# A nanobody against an FeS cluster biogenesis domain

The surface this nanobody covered was made of one side of a helix, several strands, and a pair of neighbouring tryptophans where a loop runs into a strand. It belonged to an FeS cluster biogenesis domain-containing protein from Eubacteriales. The structures were all modelled, so every effect on binding you meet here is a prediction, not a measurement.

Here is the target: MLKVDIAPEAARYIQSKGGEIIIFRGTLSGCCGGTLPSPDMELGHPRRPLDNYSVENRTGITLYIDNELSAYNGRAEVTLGKNLWWSSLSFKYYED

And here is the starting nanobody: QVQLQESGGGLVQAGGSLRLSCAASGSTSDTDAMGWYRQAPGKEREFVAAIEWDGELYYADSVKGRFTISRDNAKNTVYLQMNSLKPEDTAVYYCAVALGVLNPRFYWGQGTQVTVSS

Here is the predicted structure of the unmutated complex.
Amino acid sequence: MLKVDIAPEAARYIQSKGGEIIIFRGTLSGCCGGTLPSPDMELGHPRRPLDNYSVENRTGITLYIDNELSAYNGRAEVTLGKNLWWSSLSFKYYED
Amino acid sequence: QVQLQESGGGLVQAGGSLRLSCAASGSTSDTDAMGWYRQAPGKEREFVAAIEWDGELYYADSVKGRFTISRDNAKNTVYLQMNSLKPEDTAVYYCAVALGVLNPRFYWGQGTQVTVSS
């Protein structure tokens, strides 16, 4: 089962944006000429019916994990990076 | 997409004041970082001031104590109050937005001219 870890500052940022995130099957652009399926994240409420998702609740955050990700057993890290005067979410998936 | 519209530039005498406004329209700007850059003729675009998603403020050393950035989230608008203006502040002022999503993008306005005469 995919494990999702959200760093405290990323959590506060997500809460400020409405507190809903979607974990879905995206693509990882690699060097060396290809893309690979990989878990990815976006903010907001799902457009598809909710029975397509496993729902996890955290303090002030609802995670909608697409059931397409049932084969993934690694760890996802959600962090908030800072560059001078602005911040951005970072999502990284690790197979171990 | 985000569209940015600056206003409030003009000609002012040294020691005077101007207030710049930048209204953001499009998908989202009320929780994103917003700020100002400027570019004088023959110089590179330089950072002036910004306000982060949580309200944290940033200023270039050259404008600290003279310029004040503020934000009206209901109007998706950032303001730059410029006091004690000097001829060296003469530049085109650009509004900027940094979206705090994965792989963020910067969006720039068209710029507004500020000219400070001595």
């Amino acid at each position: 089962m995919l494990k999702v870890d959200i760093a405290p500052e990323a959590a506060r940022y997500i809460q400020s944006k409405g507190g809903e995130i979607i974990i879905f099957r995206g693509t990882l652009s690699g060097c060396c000429g290809g893309t690979l399926p990989s878990p990815d994240m976006e903010l907001g409420h799902p457009r598809r019916p909710l029975d397509n998702y496993s729902v996890e609740n955290r303090t002030g955050i609802t995670l909608y994990i697409d059931n397409e990700l049932s084969a993934y057993n690694g760890r996802a890290e959600v962090t908030l990076g800072k560059n001078l005067w602005w911040s951005s979410l970072s999502f990284k998936y690790y197979e171990d | 997409q985000v569209q940015l519209q600056e206003s409030g530039g003009g000609l002012v005498q040294a020691g005077g004041s101007l207030r710049l406004s930048c209204a953001a329209s499009g998908s989202t700007s009320d929780t994103d970082a917003m700020g100002w850059y400027r570019q004088a003729p023959g110089k590179e675009r330089e950072f002036v001031a910004a306000i982060e998603w949580d309200g944290e403020l940033y200023y270039a050393d050259s404008v600290k104590g003279r310029f004040t950035i503020s934000r009206d989230n209901a109007k998706n608008t950032v303001y730059l109050q410029m006091n004690s203006l000097k001829p060296e502040d003469t530049a085109v002022y650009y509004c900027a937005v940094a979206l705090g999503v994965l792989n963020p993008r910067f969006y720039w306005g068209q710029g507004t001219q500020v000219t400070v005469s001595s």

Residues are numbered sequentially along each chain, without an antibody numbering scheme. At the start, the target's W85 and W86 lay among side chains from the binder's three CDR loops and its framework. The target's helix presented R12, Y13, S16 and K17, while its strands offered M41, K82 and L89, among others. A script chose the edits, applying each to the best design so far.

## Around the tryptophan pair

Let's begin with A33P, in CDR1. With this edit, the binder was predicted to bind far better. Alanine had rested against the target's W85 and W86, and proline did the same. Elsewhere, the binder's V101 picked up the target's Y13 and K17, and its Y58 settled against K82, although its L102 let go of S90. Proline restricts the backbone and offers a compact nonpolar ring, so it may have held the loop in a shape that suited the tryptophans. The edit was carried forward.

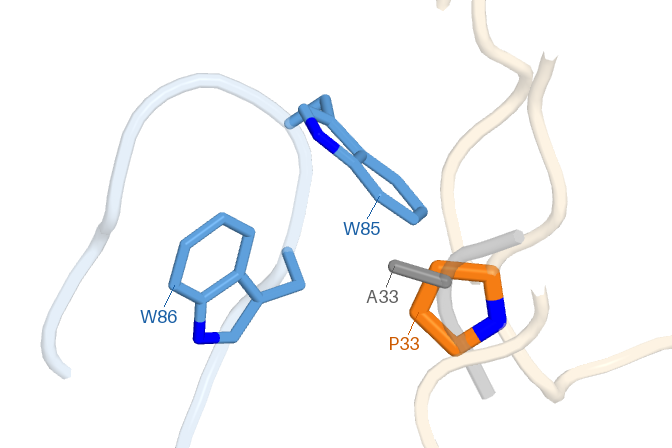
A33P beside the target's W85 and W86, with the old side chain in gray, the new one in orange and target residues in blue. The close-ups each come from a single predicted structure, whose polar contacts are dashed; the text goes by what most predictions agree on, which may be fewer bonds.

Next came G35F, also in CDR1, and predicted affinity was about maintained. Glycine had only grazed the target's W85, whereas phenylalanine lay against both tryptophans. However, the binder's P33 and Y37 lost their contacts with W85, including the hydrogen bond from Y37. The new ring seems to have traded one set of interactions for another, and glycine stayed.

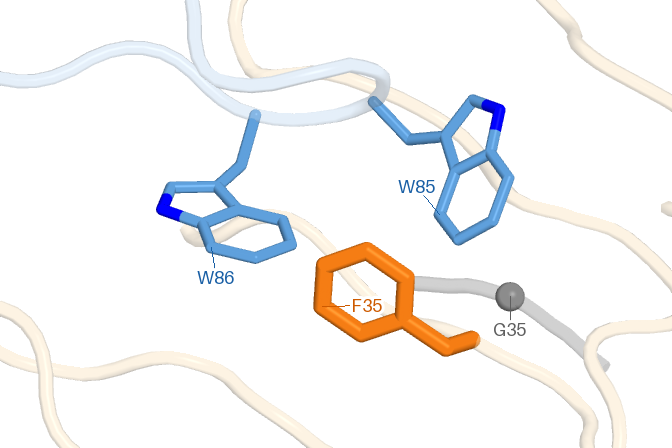
G35F with the target's W85 and W86.

The A50Y design, in CDR2, was judged far worse in computed binding. Alanine had sat against the target's W85. Tyrosine reached W86 too, but W85 lost its contacts with the binder's P33 and E52 and its hydrogen bond to Y37. Crowding is a plausible cause, although G35F had absorbed similar losses, so the contacts alone do not explain the size of the drop. Alanine remained.

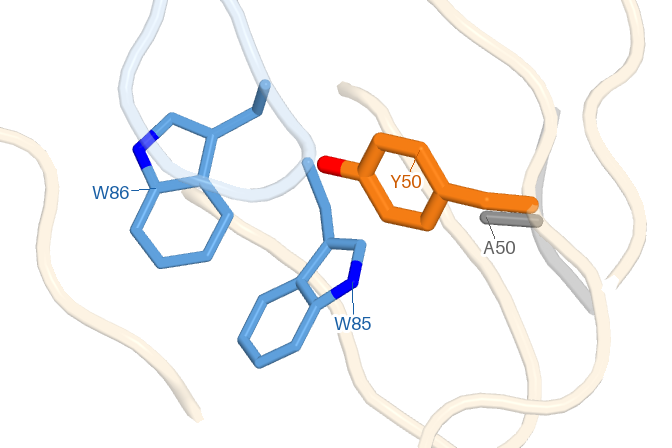
A50Y with the target's W85 and W86.

Further along CDR2, Y58Q was expected to bind on par with the best design so far. Tyrosine had hydrogen-bonded to the target's K82 and leaned on both K82 and W85. Glutamine kept only the W85 contact. Meanwhile the binder's A96 and A98 gained contact with W85, and its T31 slipped off S16. The link to K82 was apparently dispensable or compensated, but with no gain, tyrosine stayed.

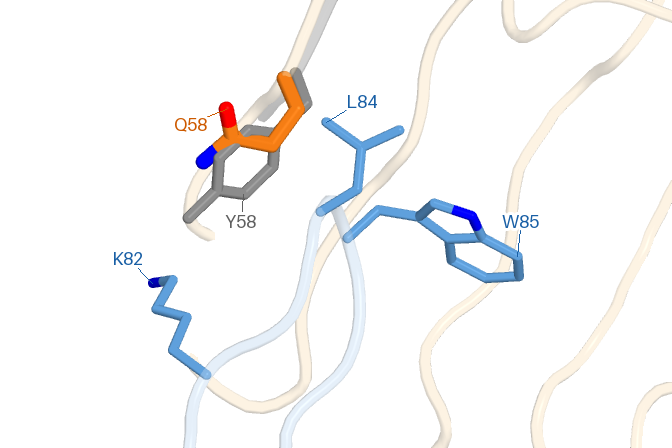
Y58Q with the target's K82, L84 and W85.

## CDR3 on the strands, and the front of CDR1

With L102D, in CDR3, the modelled binder was likely looser. Leucine had covered the target's M41 and L89, while aspartate merely brushed these and S88. The binder's Y58 also stopped leaning on K82, and its V101 left K17. A short, charged side chain is costly to pull out of water, and this greasy patch probably offered little in return. The edit was dropped.

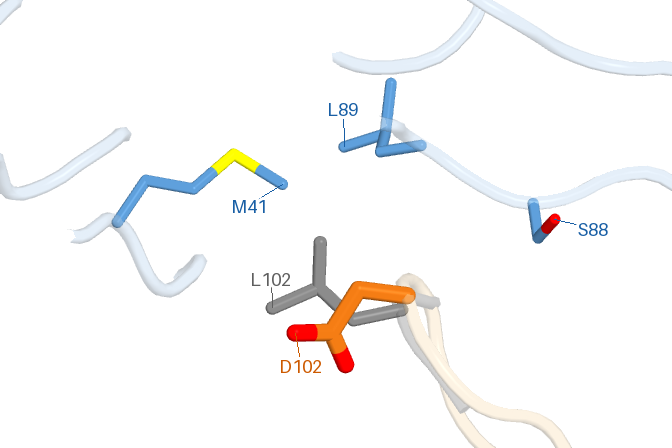
L102D with the target's M41, S88 and L89.

Back in CDR1, modelling suggested that P33V cost the binder a great deal of affinity. Proline had nestled against the target's W85 and W86, but the valine design could not be placed reliably on the target, so there were no new contacts to read. Valine is nonpolar too, yet it branches close to the backbone and lacks proline's constraint. Either difference might have mattered, and proline stayed.

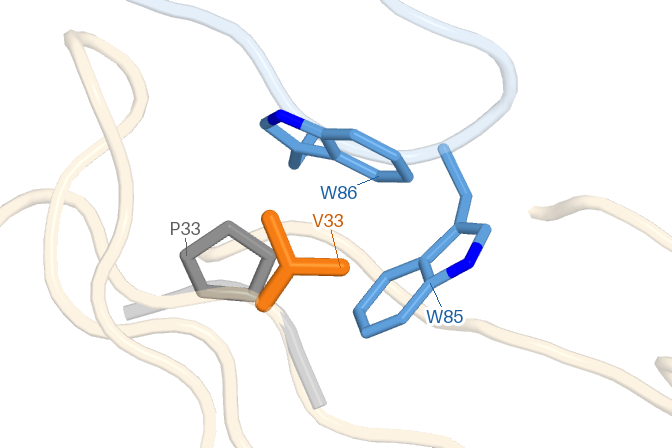
P33V laid onto the earlier design's pose, with the target's W85 and W86.

When T31M was made nearby, the binder was predicted to bind worse. Threonine had touched S16 and K17 on the target's helix, hydrogen-bonding to K17 through both its side chain and its backbone. Methionine only skimmed those residues, and the binder's Y58 lost its close contact with K82. Methionine has no hydroxyl to offer a lysine, which may explain the loss. Threonine was retained.

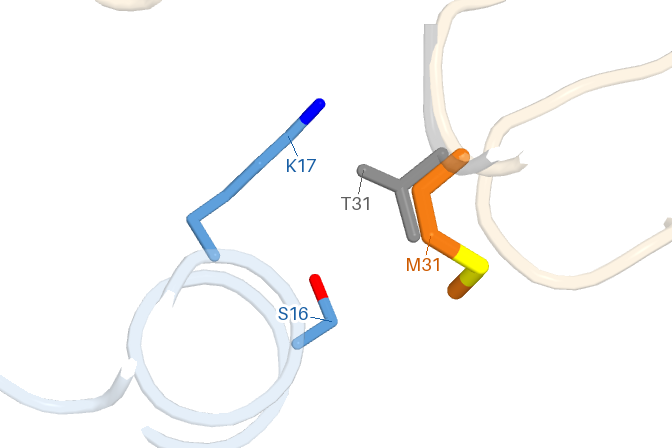
T31M with the target's S16 and K17.

Then came P33M, and predicted affinity fell sharply. In place of proline's contacts with the target's W85 and W86, there was no trustworthy arrangement of the complex at all. A long, flexible side chain may simply not have fitted the space that alanine and proline had occupied. The edit was discarded.

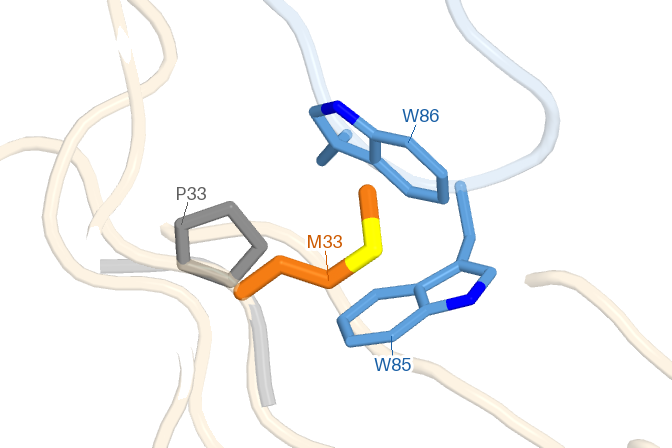
P33M laid onto the earlier design's pose, with the target's W85 and W86.

The P33S design was judged worse in modelled binding. Serine, like proline, met both target tryptophans. The binder's A98 gained contact with W85, but its T31 and Y58 stopped resting on S16 and K82, respectively. Taken together, the variants here suggest that a small residue could keep the complex in place, while proline added rigidity and a nonpolar surface that serine lacked. Proline was kept.

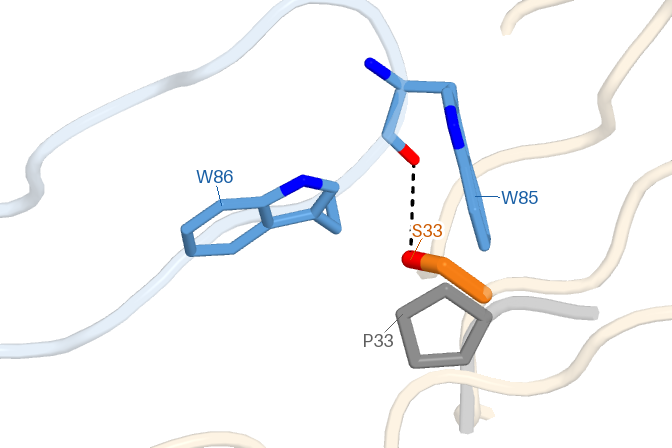
P33S with the target's W85 and W86.

Returning to CDR3, L102F was expected to bind more strongly than the best design so far. Phenylalanine preserved leucine's contacts with the target's M41 and L89 and extended to E42. Set beside the aspartate result, this suggests that the strand surface rewarded broad nonpolar coverage. The edit joined A33P in the best design so far.

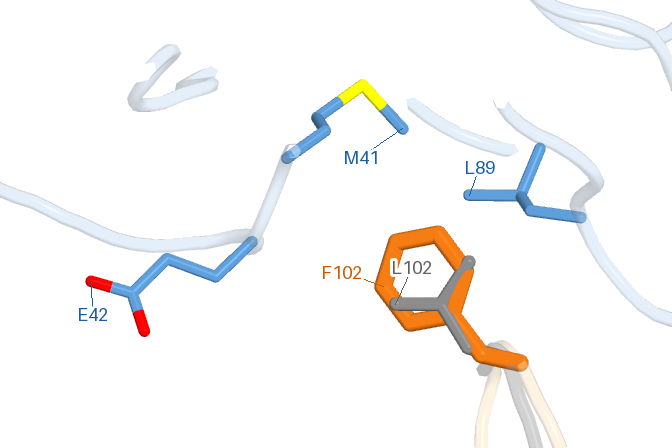
L102F with the target's M41, E42 and L89.

## The tryptophan site, its rim and the helix

With M34V, in CDR1, predicted binding was about level. Methionine and valine each made only glancing contact with the target's W85. This position usually points into a nanobody's own core, which could explain why the interface hardly noticed. Methionine stayed.

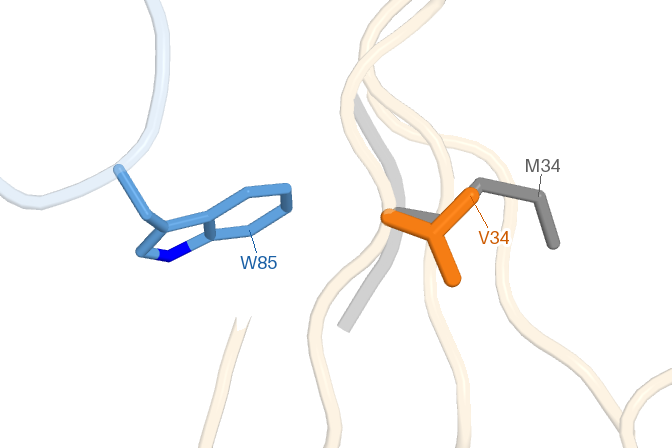
M34V with the target's W85.

Modelling suggested that upon E56A, in CDR2, the binder roughly retained its affinity. Glutamate had formed a salt bridge with the target's K82, whereas alanine made no lasting contact. Salt bridges near water often contribute little, because both partners are well solvated when apart. That may have applied here, and the edit was not adopted.

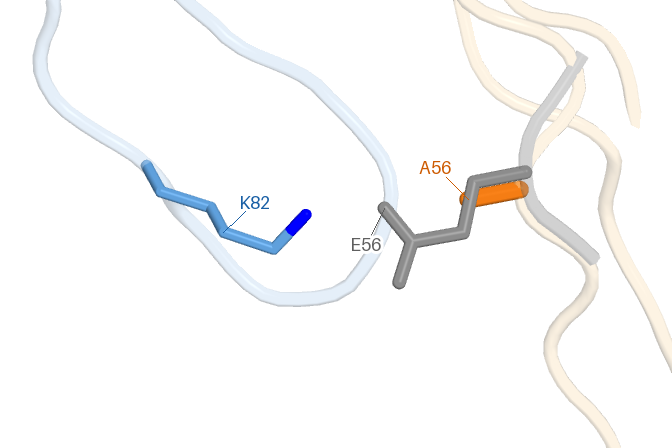
E56A with the target's K82.

With T31W in CDR1, the binder was predicted to bind worse. Threonine's hydrogen bonds to the target's K17 disappeared, and tryptophan only brushed S16 and K17. The binder's W53 also lost L80, and its V101 lost Y13. As with methionine, bulk seemed a poor substitute for a small, well-placed hydroxyl, so threonine remained.

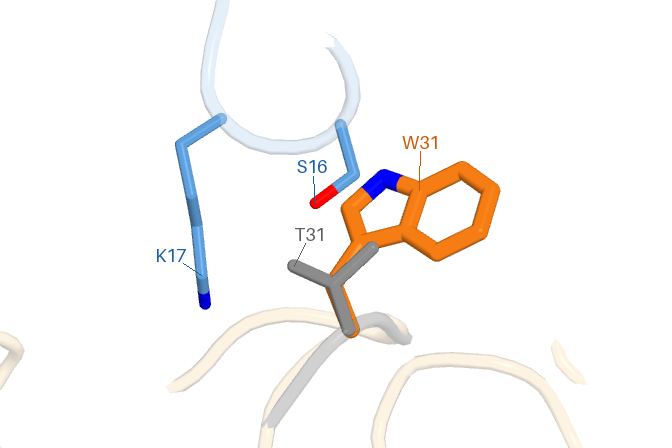
T31W with the target's S16 and K17.

Next was A98L, in CDR3, and predicted affinity improved. In the best design so far, alanine had touched the target's W86, and leucine now spanned both W85 and W86. The binder gave up contacts from P33 to W86 and from F47 to L84, along with the salt bridge from E56 to K82. Better nonpolar filling beside the tryptophans presumably outweighed those losses, and the edit was carried forward.

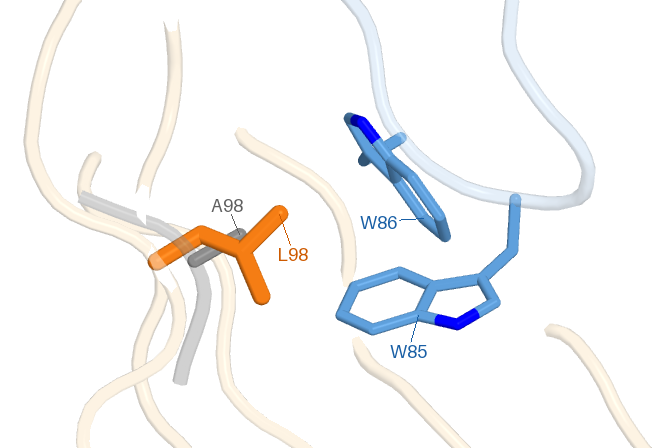
A98L with the target's W85 and W86.

The W53M design, in CDR2, was judged far worse in computed binding. Tryptophan had spread across R12, Y13 and S16 of the target's helix and reached L80 on a strand. With methionine, the model gave no dependable placement of the binder. The broad, rigid ring was probably an anchor that a slender chain could not replace, and it stayed.

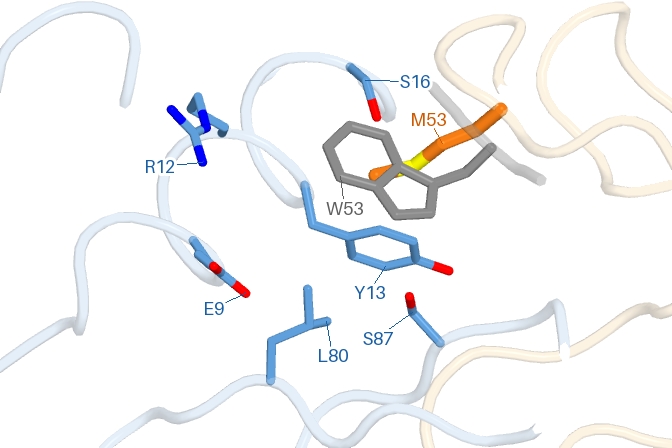
W53M with the target's E9, R12, Y13, S16, L80 and S87.

In CDR1, D32G was expected to bind more weakly than the best design so far. Aspartate had formed a salt bridge with the target's K17, and glycine made no sustained contact. The binder's neighbouring T31 also lost S16 and its hydrogen bonds to K17. Unlike E56, this acid seemed to support a local network, though glycine's flexibility may also have contributed. Aspartate was retained.

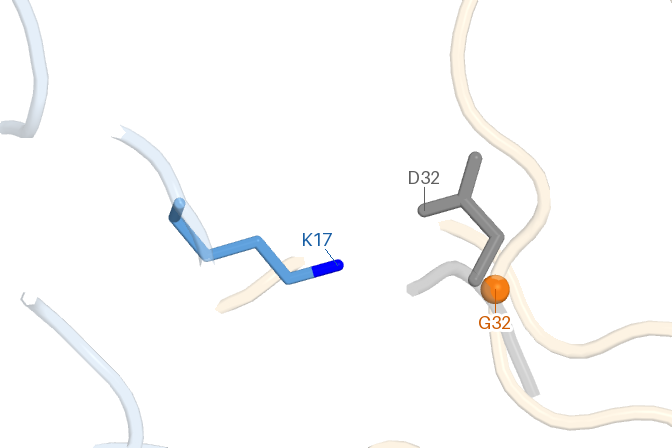
D32G with the target's K17.

## The whole interface

The best design overall was A33P + A98L + L102F. It was predicted to bind far better than the starting nanobody, and its interface was modelled with confidence.

Here is its sequence: QVQLQESGGGLVQAGGSLRLSCAASGSTSDTDPMGWYRQAPGKEREFVAAIEWDGELYYADSVKGRFTISRDNAKNTVYLQMNSLKPEDTAVYYCAVLLGVFNPRFYWGQGTQVTVSS

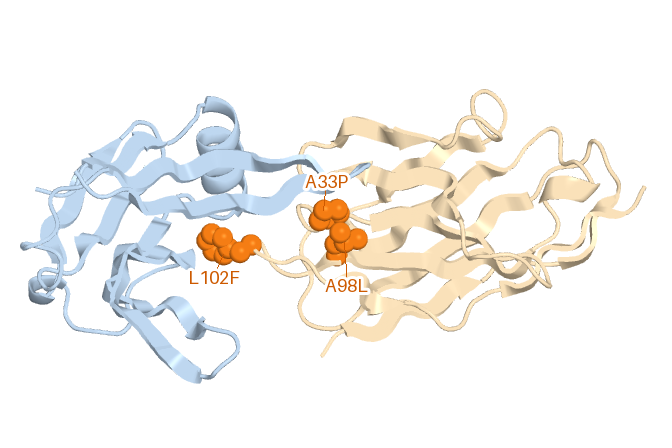
The whole final complex, with the target in pale blue, the binder in pale orange and the side chains that differ from the start as orange spheres.

So what did this target want? Around its W85 and W86, the predictions favored a fitted nonpolar surround: a rigid proline at binder position 33, a small residue at 50 and leucine at 98. The binder's Y37, F47, E52, P104 and F106 completed that site, though they were never varied. On the target's helix, the predictions favored a broad aromatic at binder position 53, with threonine at 31 and aspartate at 32 to engage K17. Over the target's M41 and L89, they favored a large hydrophobic residue at binder position 102.

Binder positions 34, 35, 56 and 58 tolerated the edits tried, and links to the target's K82 appeared optional. The predictions argued against bulk at binder positions 31 and 50, replacing the proline at 33, removing the acid at 32 or the ring at 53, and placing an acid at 102.